Engineer: The target is a DUF429 domain-containing protein from Bacillaceae.

Target sequence: MFVIGIDLSGPSNHKDTAAAFFELAGEELKLLSLESGLSDAGILKLIEKTNGFPLTIGIDSPLSYNDGGGDRPSDRWFRREMVKHGLKSSSIMPPTLTKMVYLTMRGISLAALVERVRTDIRIAEVHPGAAMMMRLSEKEKEHGLLYKKSAESRTYLLQWFESQNILGIPQEQSMTPHEIDAIAAAMAARDWIVSFPKALFPKQPPHHPYDFLC

Starting nanobody, numbered sequentially along the chain: QVQLQESGGGLVQAGGSLRLSCTVSGRTLSDKAMGWFRQAAGKGREFVAAMRWARGKTYHTDSVKGRFTISKDSAKNTMYLQMNSLKPEDTAVYYCAHKNGPDPRSRVPNDINWGQGTQVTVSS

Here is the predicted structure of the unmutated complex.
């Protein structure tokens, strides 16, 4: 059984796209590869390695937008939950905001492409920062707020993943926030498979076709 | 098919206690997880507590640690949530949740089965 976490970026910015590819045995994630700079074709090649086996994908991207623009109900709710955990309200933005719309476009396109090549893949939206904050203890939450700017906090999080039964993570100072986000997206997707997510906004087809979970 | 029946919700004053029950019937696996979620009006479902049925290992969200305790009675196929020191912010519909363990041989999604929910209201 396989799990992929994806930190997606805009369609012309592949360099910031990362994917963490895991084997799932029981509750344990074992890292098989951690890849950056991924095009859609690169993501599909990664998925192809899982043919004949169950696959779940957690994607750090909106995979739908609100008809008429602005926040989806899931965006409003998760923003409030994230603020309770110490994240900034700007950690979730409306899917069609100018800064977000190309990411949302790629996310919708990618999810549709994955479903066209395999109908048995489970896909969820994940906010990886929230996924970490909901699992970090109060003393640890500083690292989930600072890792994008702090090498020390990134180092802490790389070690902390072992406490979440996530093994084989490289302990390198060169690890990027995007790679950490990909690992955290896989963490939430794993919990969705073997237990329960820490937060869930259930899908509402056709306009919100995927669960949003952490 | 799995069927979940919650009971034990109601109105209680802040500082009070309630015990929720969820009885499981139908076809379940011993390798299952059971849990409680809560949902305030117009919001998503927040994880409260869960357990691995066979192993009895339990998990609680930080905001309820020390106040809420998940437990089971295997003979009755019933899960409980003991809620103590209740606060107005605990007001929500509480859902029982069931999930069979992942089957590596199955391509069918292993979805969460939900109960109908039971209302808990904590007055200030």
């Amino acid at each position: 059984m396989f799990v992929i976490g994806i930190d997606l970026s805009g369609p012309s910015n592949h360099k910031d796209t990362a994917a963490a590819f895991f084997e799932l045995a029981g509750e344990e994630l074992k890292l098989l590869s951690l890849e950056s700079g991924l095009s859609d074709a690169g993501i599909l090649k990664l998925i192809e390695k899982t043919n004949g086996f169950p696959l779940t994908i957690g994607i750090d991207s909106p995979l739908s937008y609100n008809d008429g623009g602005g926040d989806r109900p899931s965006d409003r709710w998760f923003r409030r939950e994230m603020v309770k955990h110490g994240l900034k309200s700007s950690s979730i933005m409306p899917p069609t905001l100018t800064k977000m719309v190309y990411l949302t476009m790629r996310g919708i396109s990618l999810a549709a492409l994955v479903e066209r090549v395999r109908t048995d893949i489970r896909i969820a939206e994940v906010h990886p920062g929230a996924a970490m904050m909901m699992r970090l203890s109060e003393k640890e939450k500083e690292h989930g707020l600072l890792y994008k700017k702090s090498a020390e906090s990134r180092t802490y999080l790389l070690q902390w993943f072992e406490s979440q039964n996530i093994l084989g993570i490289p302990q390198e100072q060169s690890m990027t926030p995007h790679e950490i986000d990909a690992i955290a997206a896989a963490m939430a997707a794993r919990d969705w498979i073997v237990s329960f997510p820490k937060a869930l906004f259930p899908k509402q087809p056709p306009h919100h076709p995927y669960d949003f979970l952490c | 098919q799995v069927q979940l029946q919650e009971s034990g919700g109601g109105l209680v004053q802040a500082g009070g206690s309630l015990r929720l029950s969820c009885t499981v019937s139908g076809r379940t696996l011993s390798d299952k997880a059971m849990g409680w979620f809560r949902q305030a009006a117009g919001k998503g479902r927040e994880f409260v507590a869960a357990m691995r049925w066979a192993r009895g290992k339990t998990y609680h969200t930080d905001s309820v640690k020390g106040r809420f305790t998940i437990s089971k009675d295997s003979a009755k196929n019933t899960m409980y949530l003991q809620m103590n020191s209740l606060k107005p912010e605990d007001t929500a519909v509480y859902y029982c949740a069931h999930k069979n363990g992942p089957d590596p041989r199955s391509r069918v999604p292993n979805d969460i089965n939900w109960g109908q929910g039971t209302q808990v209201t904590v007055s200030s």

Analyst: Every structure and binding outcome here is a computed prediction, and nothing has been measured.

Engineer: The first round is D103N, in the binder's CDR3. What happens?

Analyst: The modelled interaction stays about the same. Asp103 only grazes the target's Met1, as does the uncharged Asn103. The binder's Asn110 gains a hydrogen bond to the backbone of target Ile193, without evident benefit. The starting design remains the running best.

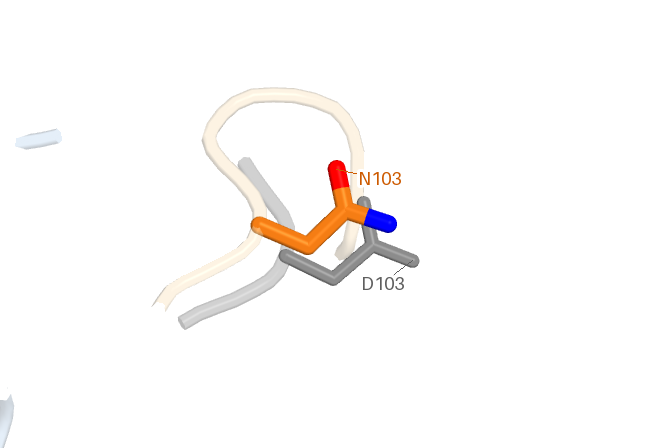
D103N is shown with no target residue near enough to draw; in the close-ups, old side chains are gray, new ones orange and target residues blue. Here and below, any dashes link polar atoms that lie close in one sampled model; the text follows the consensus of the predictions, so the two can differ.

Engineer: What about N110Y, also in CDR3?

Analyst: The calculation has no real preference. The backbone of Asn110 hydrogen-bonds to the target's Arg122, whereas Tyr110 rests against Arg122 and Ile193. The binder's Lys99 also picks up contact with target Ser195. The new packing may just offset the lost bond, and Asn110 stays.

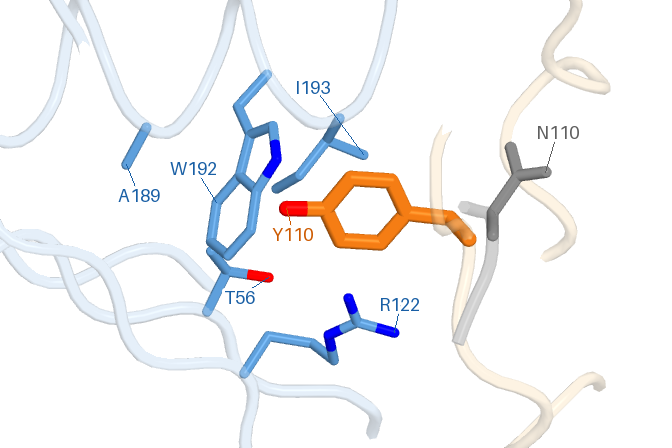
N110Y is shown with target residues Thr56, Arg122, Ala189, Trp192 and Ile193.

Engineer: How does K99F fare in the same loop?

Analyst: It is a far poorer predicted binder. Lys99, though near the target's like-charged Arg122, hydrogen-bonds to the backbone of target Trp192 and Ile193 and lies against Ile193 and Phe196. With Phe99, the model cannot place the binder reliably. Backbone carbonyls at a helix end suit an ammonium group, and a phenyl ring probably cannot stand in for it. Lys99 stays.

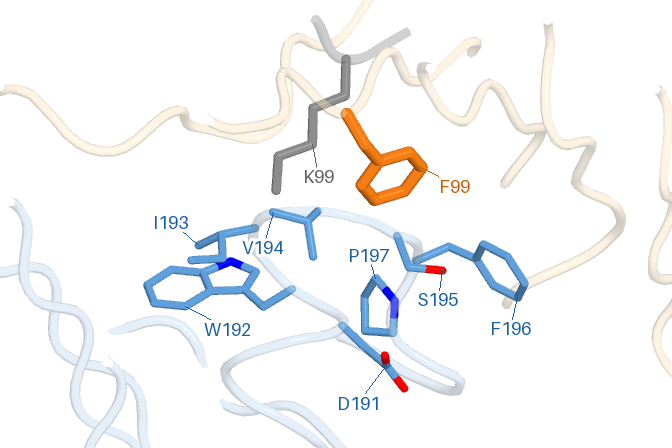
K99F is shown with the target stretch from Asp191 to Pro197.

Engineer: And A33I, in CDR1?

Analyst: The modelled interaction gets stronger. Ala33 touches Phe196 in a target loop, and Ile33 keeps that contact while reaching neighboring Ser195. The larger hydrophobic side chain seems to fill space that a methyl group leaves open. A33I enters the running best.

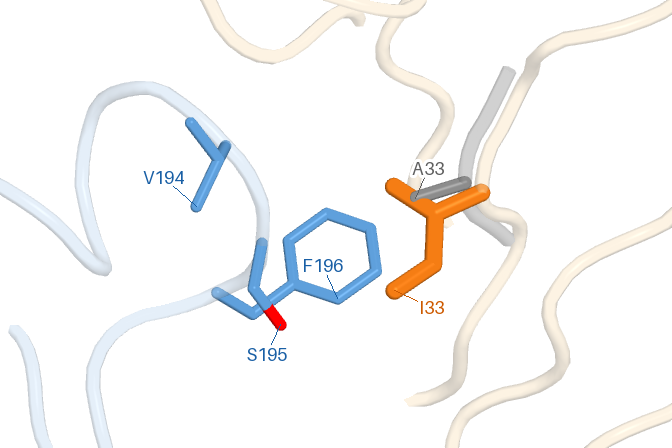
A33I is shown with target residues Val194, Ser195 and Phe196.

Engineer: What does I112V do in CDR3?

Analyst: The calculation strongly disfavors it. Both Ile112 and Val112 contact the target's Phe196, but the binder's Pro109 loses its contact with target Arg122. Removing a single carbon may loosen the fit and shift the loop, though the contacts hardly account for so large a drop. Ile112 is retained.

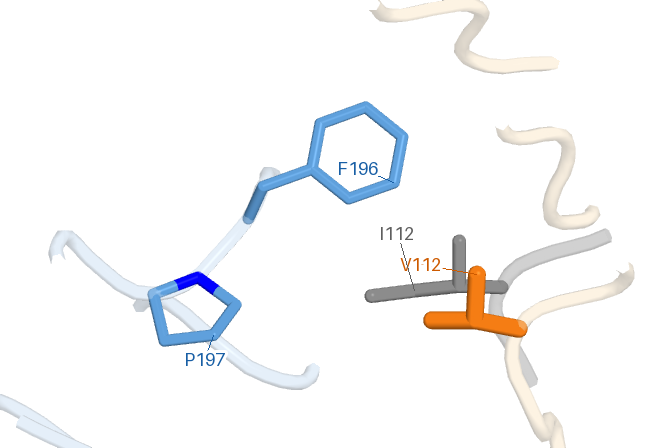
I112V is shown with target residues Phe196 and Pro197.

Engineer: Next is R107I, in CDR3 again.

Analyst: Predicted binding is essentially unchanged. In the running best, Arg107 only brushes the target's Gly52 and Asp120, while Ile107 settles against target Pro54. That is a reasonable nonpolar pairing, but apparently too peripheral to matter. The edit is not kept.

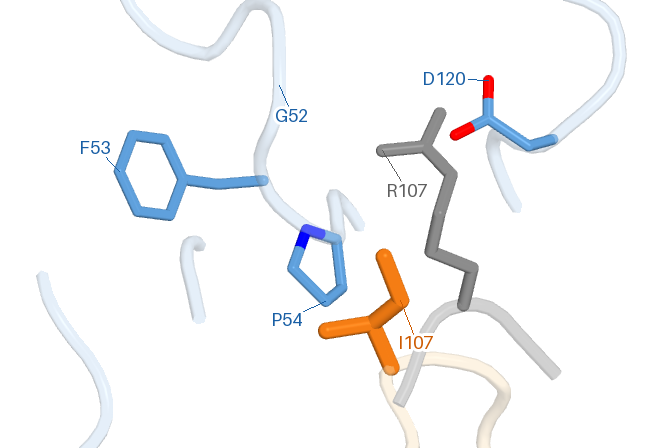
R107I is shown with target residues Gly52, Phe53, Pro54 and Asp120.

Engineer: What comes of P109E, two residues along?

Analyst: By the model, it is about as likely to bind. Pro109 leans on the target's Arg122. A glutamate could in principle pair with that arginine, but Glu109 makes no lasting contact with the target. The proline's contact looks dispensable on its own, although the running best keeps it.

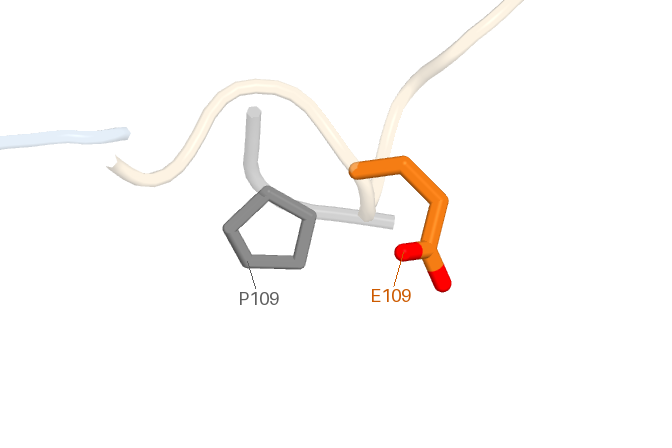
P109E is shown with the old binder laid onto the new pose and no target residue near enough to draw.

Engineer: Over in CDR2, how does R52N turn out?

Analyst: The modelled interaction gets weaker. Arg52 forms a salt bridge with the target's Glu27 and a hydrogen bond to the backbone of target Val194. Asn52 holds neither, presumably because it lacks both the charge and the reach. The binder's Lys99 gains a hydrogen bond to the backbone of target Ile193, but that does not compensate. Arg52 stays.

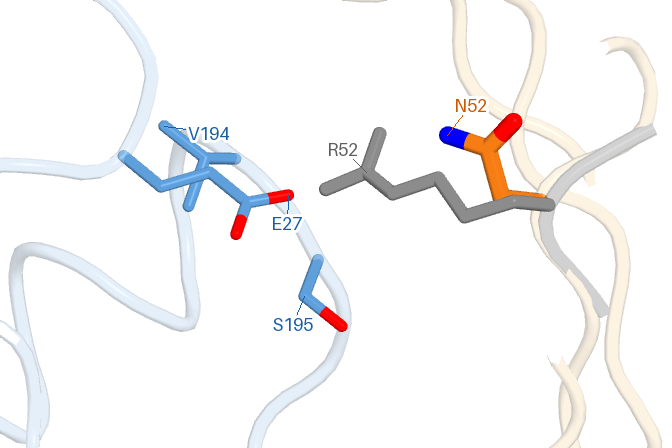
R52N is shown with target residues Glu27, Val194 and Ser195.

Engineer: Back at binder position 112, what about I112F?

Analyst: This variant is much less likely to bind, by the model. Ile112 sits against the target's Phe196, and with Phe112 no dependable arrangement of the complex emerges. Since the smaller valine also does badly, I infer that this spot needs a close match in size and shape, beyond simple hydrophobicity. Ile112 remains.

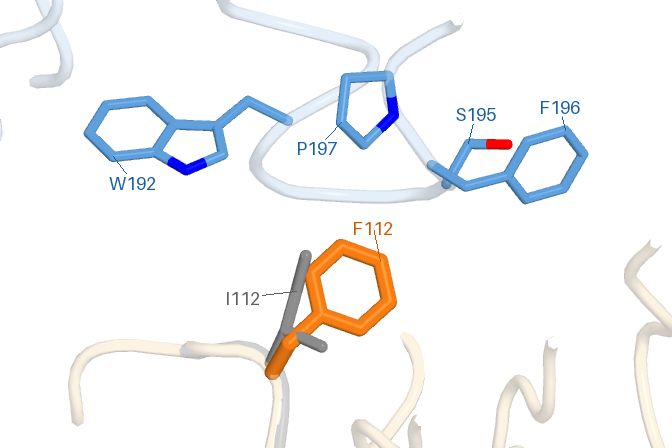
I112F is shown with target residues Trp192, Ser195, Phe196 and Pro197.

Engineer: And S106F, in CDR3?

Analyst: It makes little difference to the prediction. Ser106 just skims the target's Pro54, and Phe106 gets no more purchase. The ring apparently finds no surface to bury itself against, and the running best is unchanged.

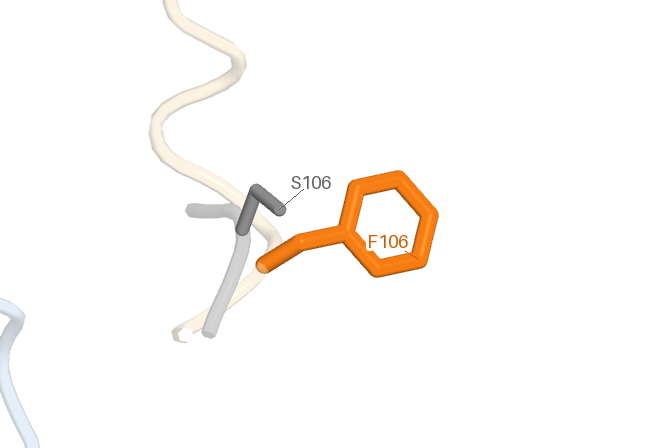
S106F is shown with no target residue near enough to draw.

Engineer: What happens with N110W?

Analyst: The result is a much poorer predicted binder. Asn110 has its backbone hydrogen bond to the target's Arg122, while the Trp110 variant yields no trustworthy complex. Tyrosine is tolerated here, so an aromatic ring as such is unlikely to be the problem. The broader indole may simply not fit. Asn110 is kept.

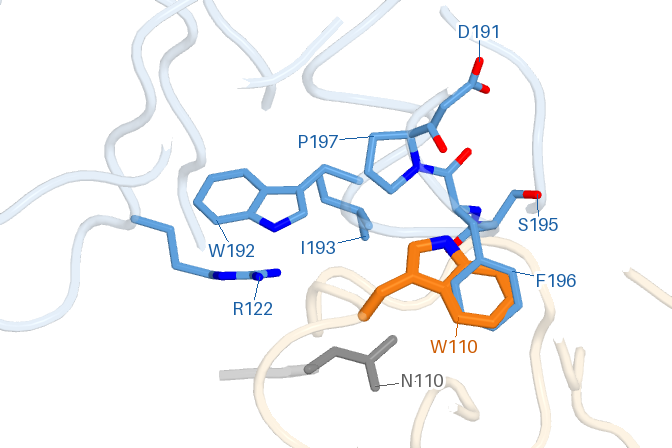
N110W is shown laid onto the earlier design's pose, with target residues Arg122, Asp191, Trp192, Ile193, Ser195, Phe196 and Pro197.

Engineer: How does G35S do, in CDR1?

Analyst: It is heavily disfavored by the calculation. Gly35 lies at the edge of contact with the target's Phe196, and Ser35 presses against it. The binder's Lys99 gains a hydrogen bond to the backbone of target Ile193, but binder residues Ile33, Ala50 and Trp114 lose contact with target Ser195, Phe196 and Leu200, respectively. Glycine probably leaves room for the ring, so that even a small side chain unseats it. Gly35 stays.

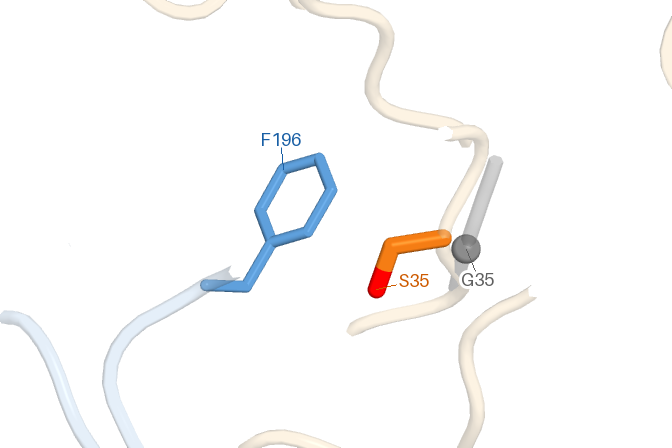
G35S is shown with target residue Phe196.

Engineer: Returning to binder position 103, what does D103L give?

Analyst: It gives a better predicted binder. Neither Asp103 in the running best nor Leu103 touches the target consistently, so the contacts do not explain the gain. Losing the charge seems insufficient, since asparagine made no difference earlier. An effect on the shape of CDR3 is possible but speculative. D103L joins A33I in the running best.

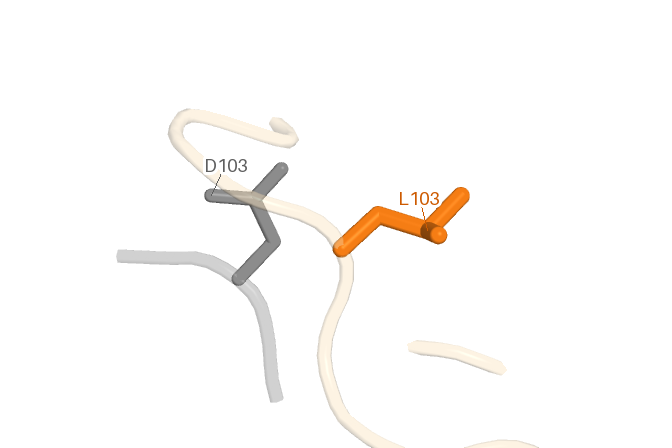
D103L is shown with no target residue near enough to draw.

Engineer: What about G101L, nearby in CDR3?

Analyst: The modelled interaction gets much stronger. Gly101 has no stable contact with the target, whereas Leu101 lies against Val194 at the end of a target helix. The binder's Pro102 and Arg52 gain packing with target Met1 and Glu27, respectively. Its framework Lys43 moves from target Trp77 to Phe201, leaving the like-charged Arg80 behind. Leucine plausibly covers a hydrophobic patch and steadies the loop, though the wider shifts may contribute too. G101L is carried into the running best.

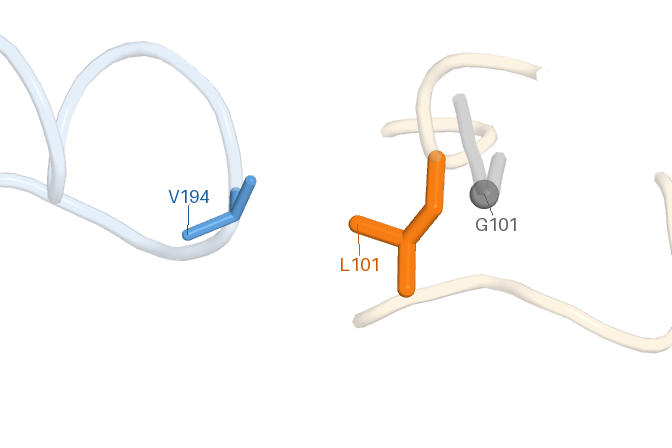
G101L is shown with target residue Val194.

Engineer: And P102T, next door?

Analyst: The prediction is about level with the running best. Pro102 touches the target's Met1 and Val194, and Thr102 maintains neither contact. The binder's Leu103 takes up contact with Met1, which may cushion the loss. The edit is not adopted.

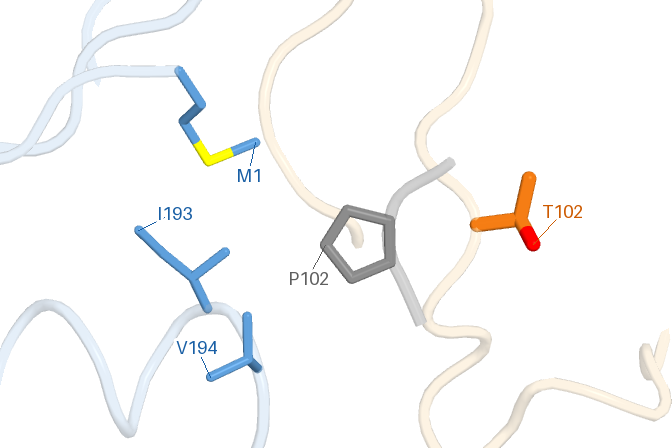
P102T is shown with target residues Met1, Ile193 and Val194.

Engineer: Which design is best overall?

Analyst: The one carrying A33I/G101L/D103L. It is a far better predicted binder than the start, and its interface is modelled with confidence.

Final sequence: QVQLQESGGGLVQAGGSLRLSCTVSGRTLSDKIMGWFRQAAGKGREFVAAMRWARGKTYHTDSVKGRFTISKDSAKNTMYLQMNSLKPEDTAVYYCAHKNLPLPRSRVPNDINWGQGTQVTVSS

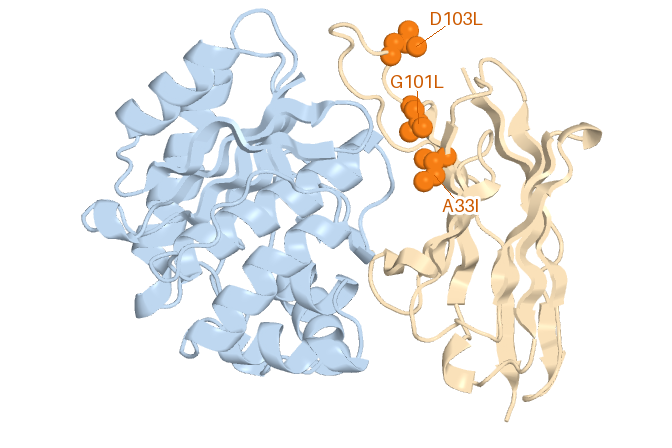
The final complex is shown with the target pale blue, the binder pale orange and the side chains that differ from the start as orange spheres.

Engineer: So what does this target want from a binder?

Analyst: The predictions favor a snug, largely hydrophobic pocket around the target's Phe196, formed by binder residues Ile33, Phe37, Phe47, Ala50, Ala97 and Ile112, with Gly35 leaving room. They also favor a nonpolar side chain, Leu101, against target Val194, and leucine at binder position 103 for reasons the contacts leave open.

Around that core, they favor long, positively charged side chains: Lys99 bonding to the backbone of target Trp192 and Ser195, and Arg52 reaching target Glu27 and the Val194 backbone. In the final model, the binder's Arg55 also pairs with Glu27 and its Asp111 with target Arg122, while its framework Arg45 and Phe47 make backbone hydrogen bonds to Leu200 and Lys198 in a target strand. No round tests those directly.

Binder positions 102, 106, 107 and 109 tolerate the edits tried without gaining from them. The calculation disfavors adding a side chain at binder position 35, shrinking or enlarging Ile112, putting tryptophan at 110, and giving up the charged anchors at 52 and 99.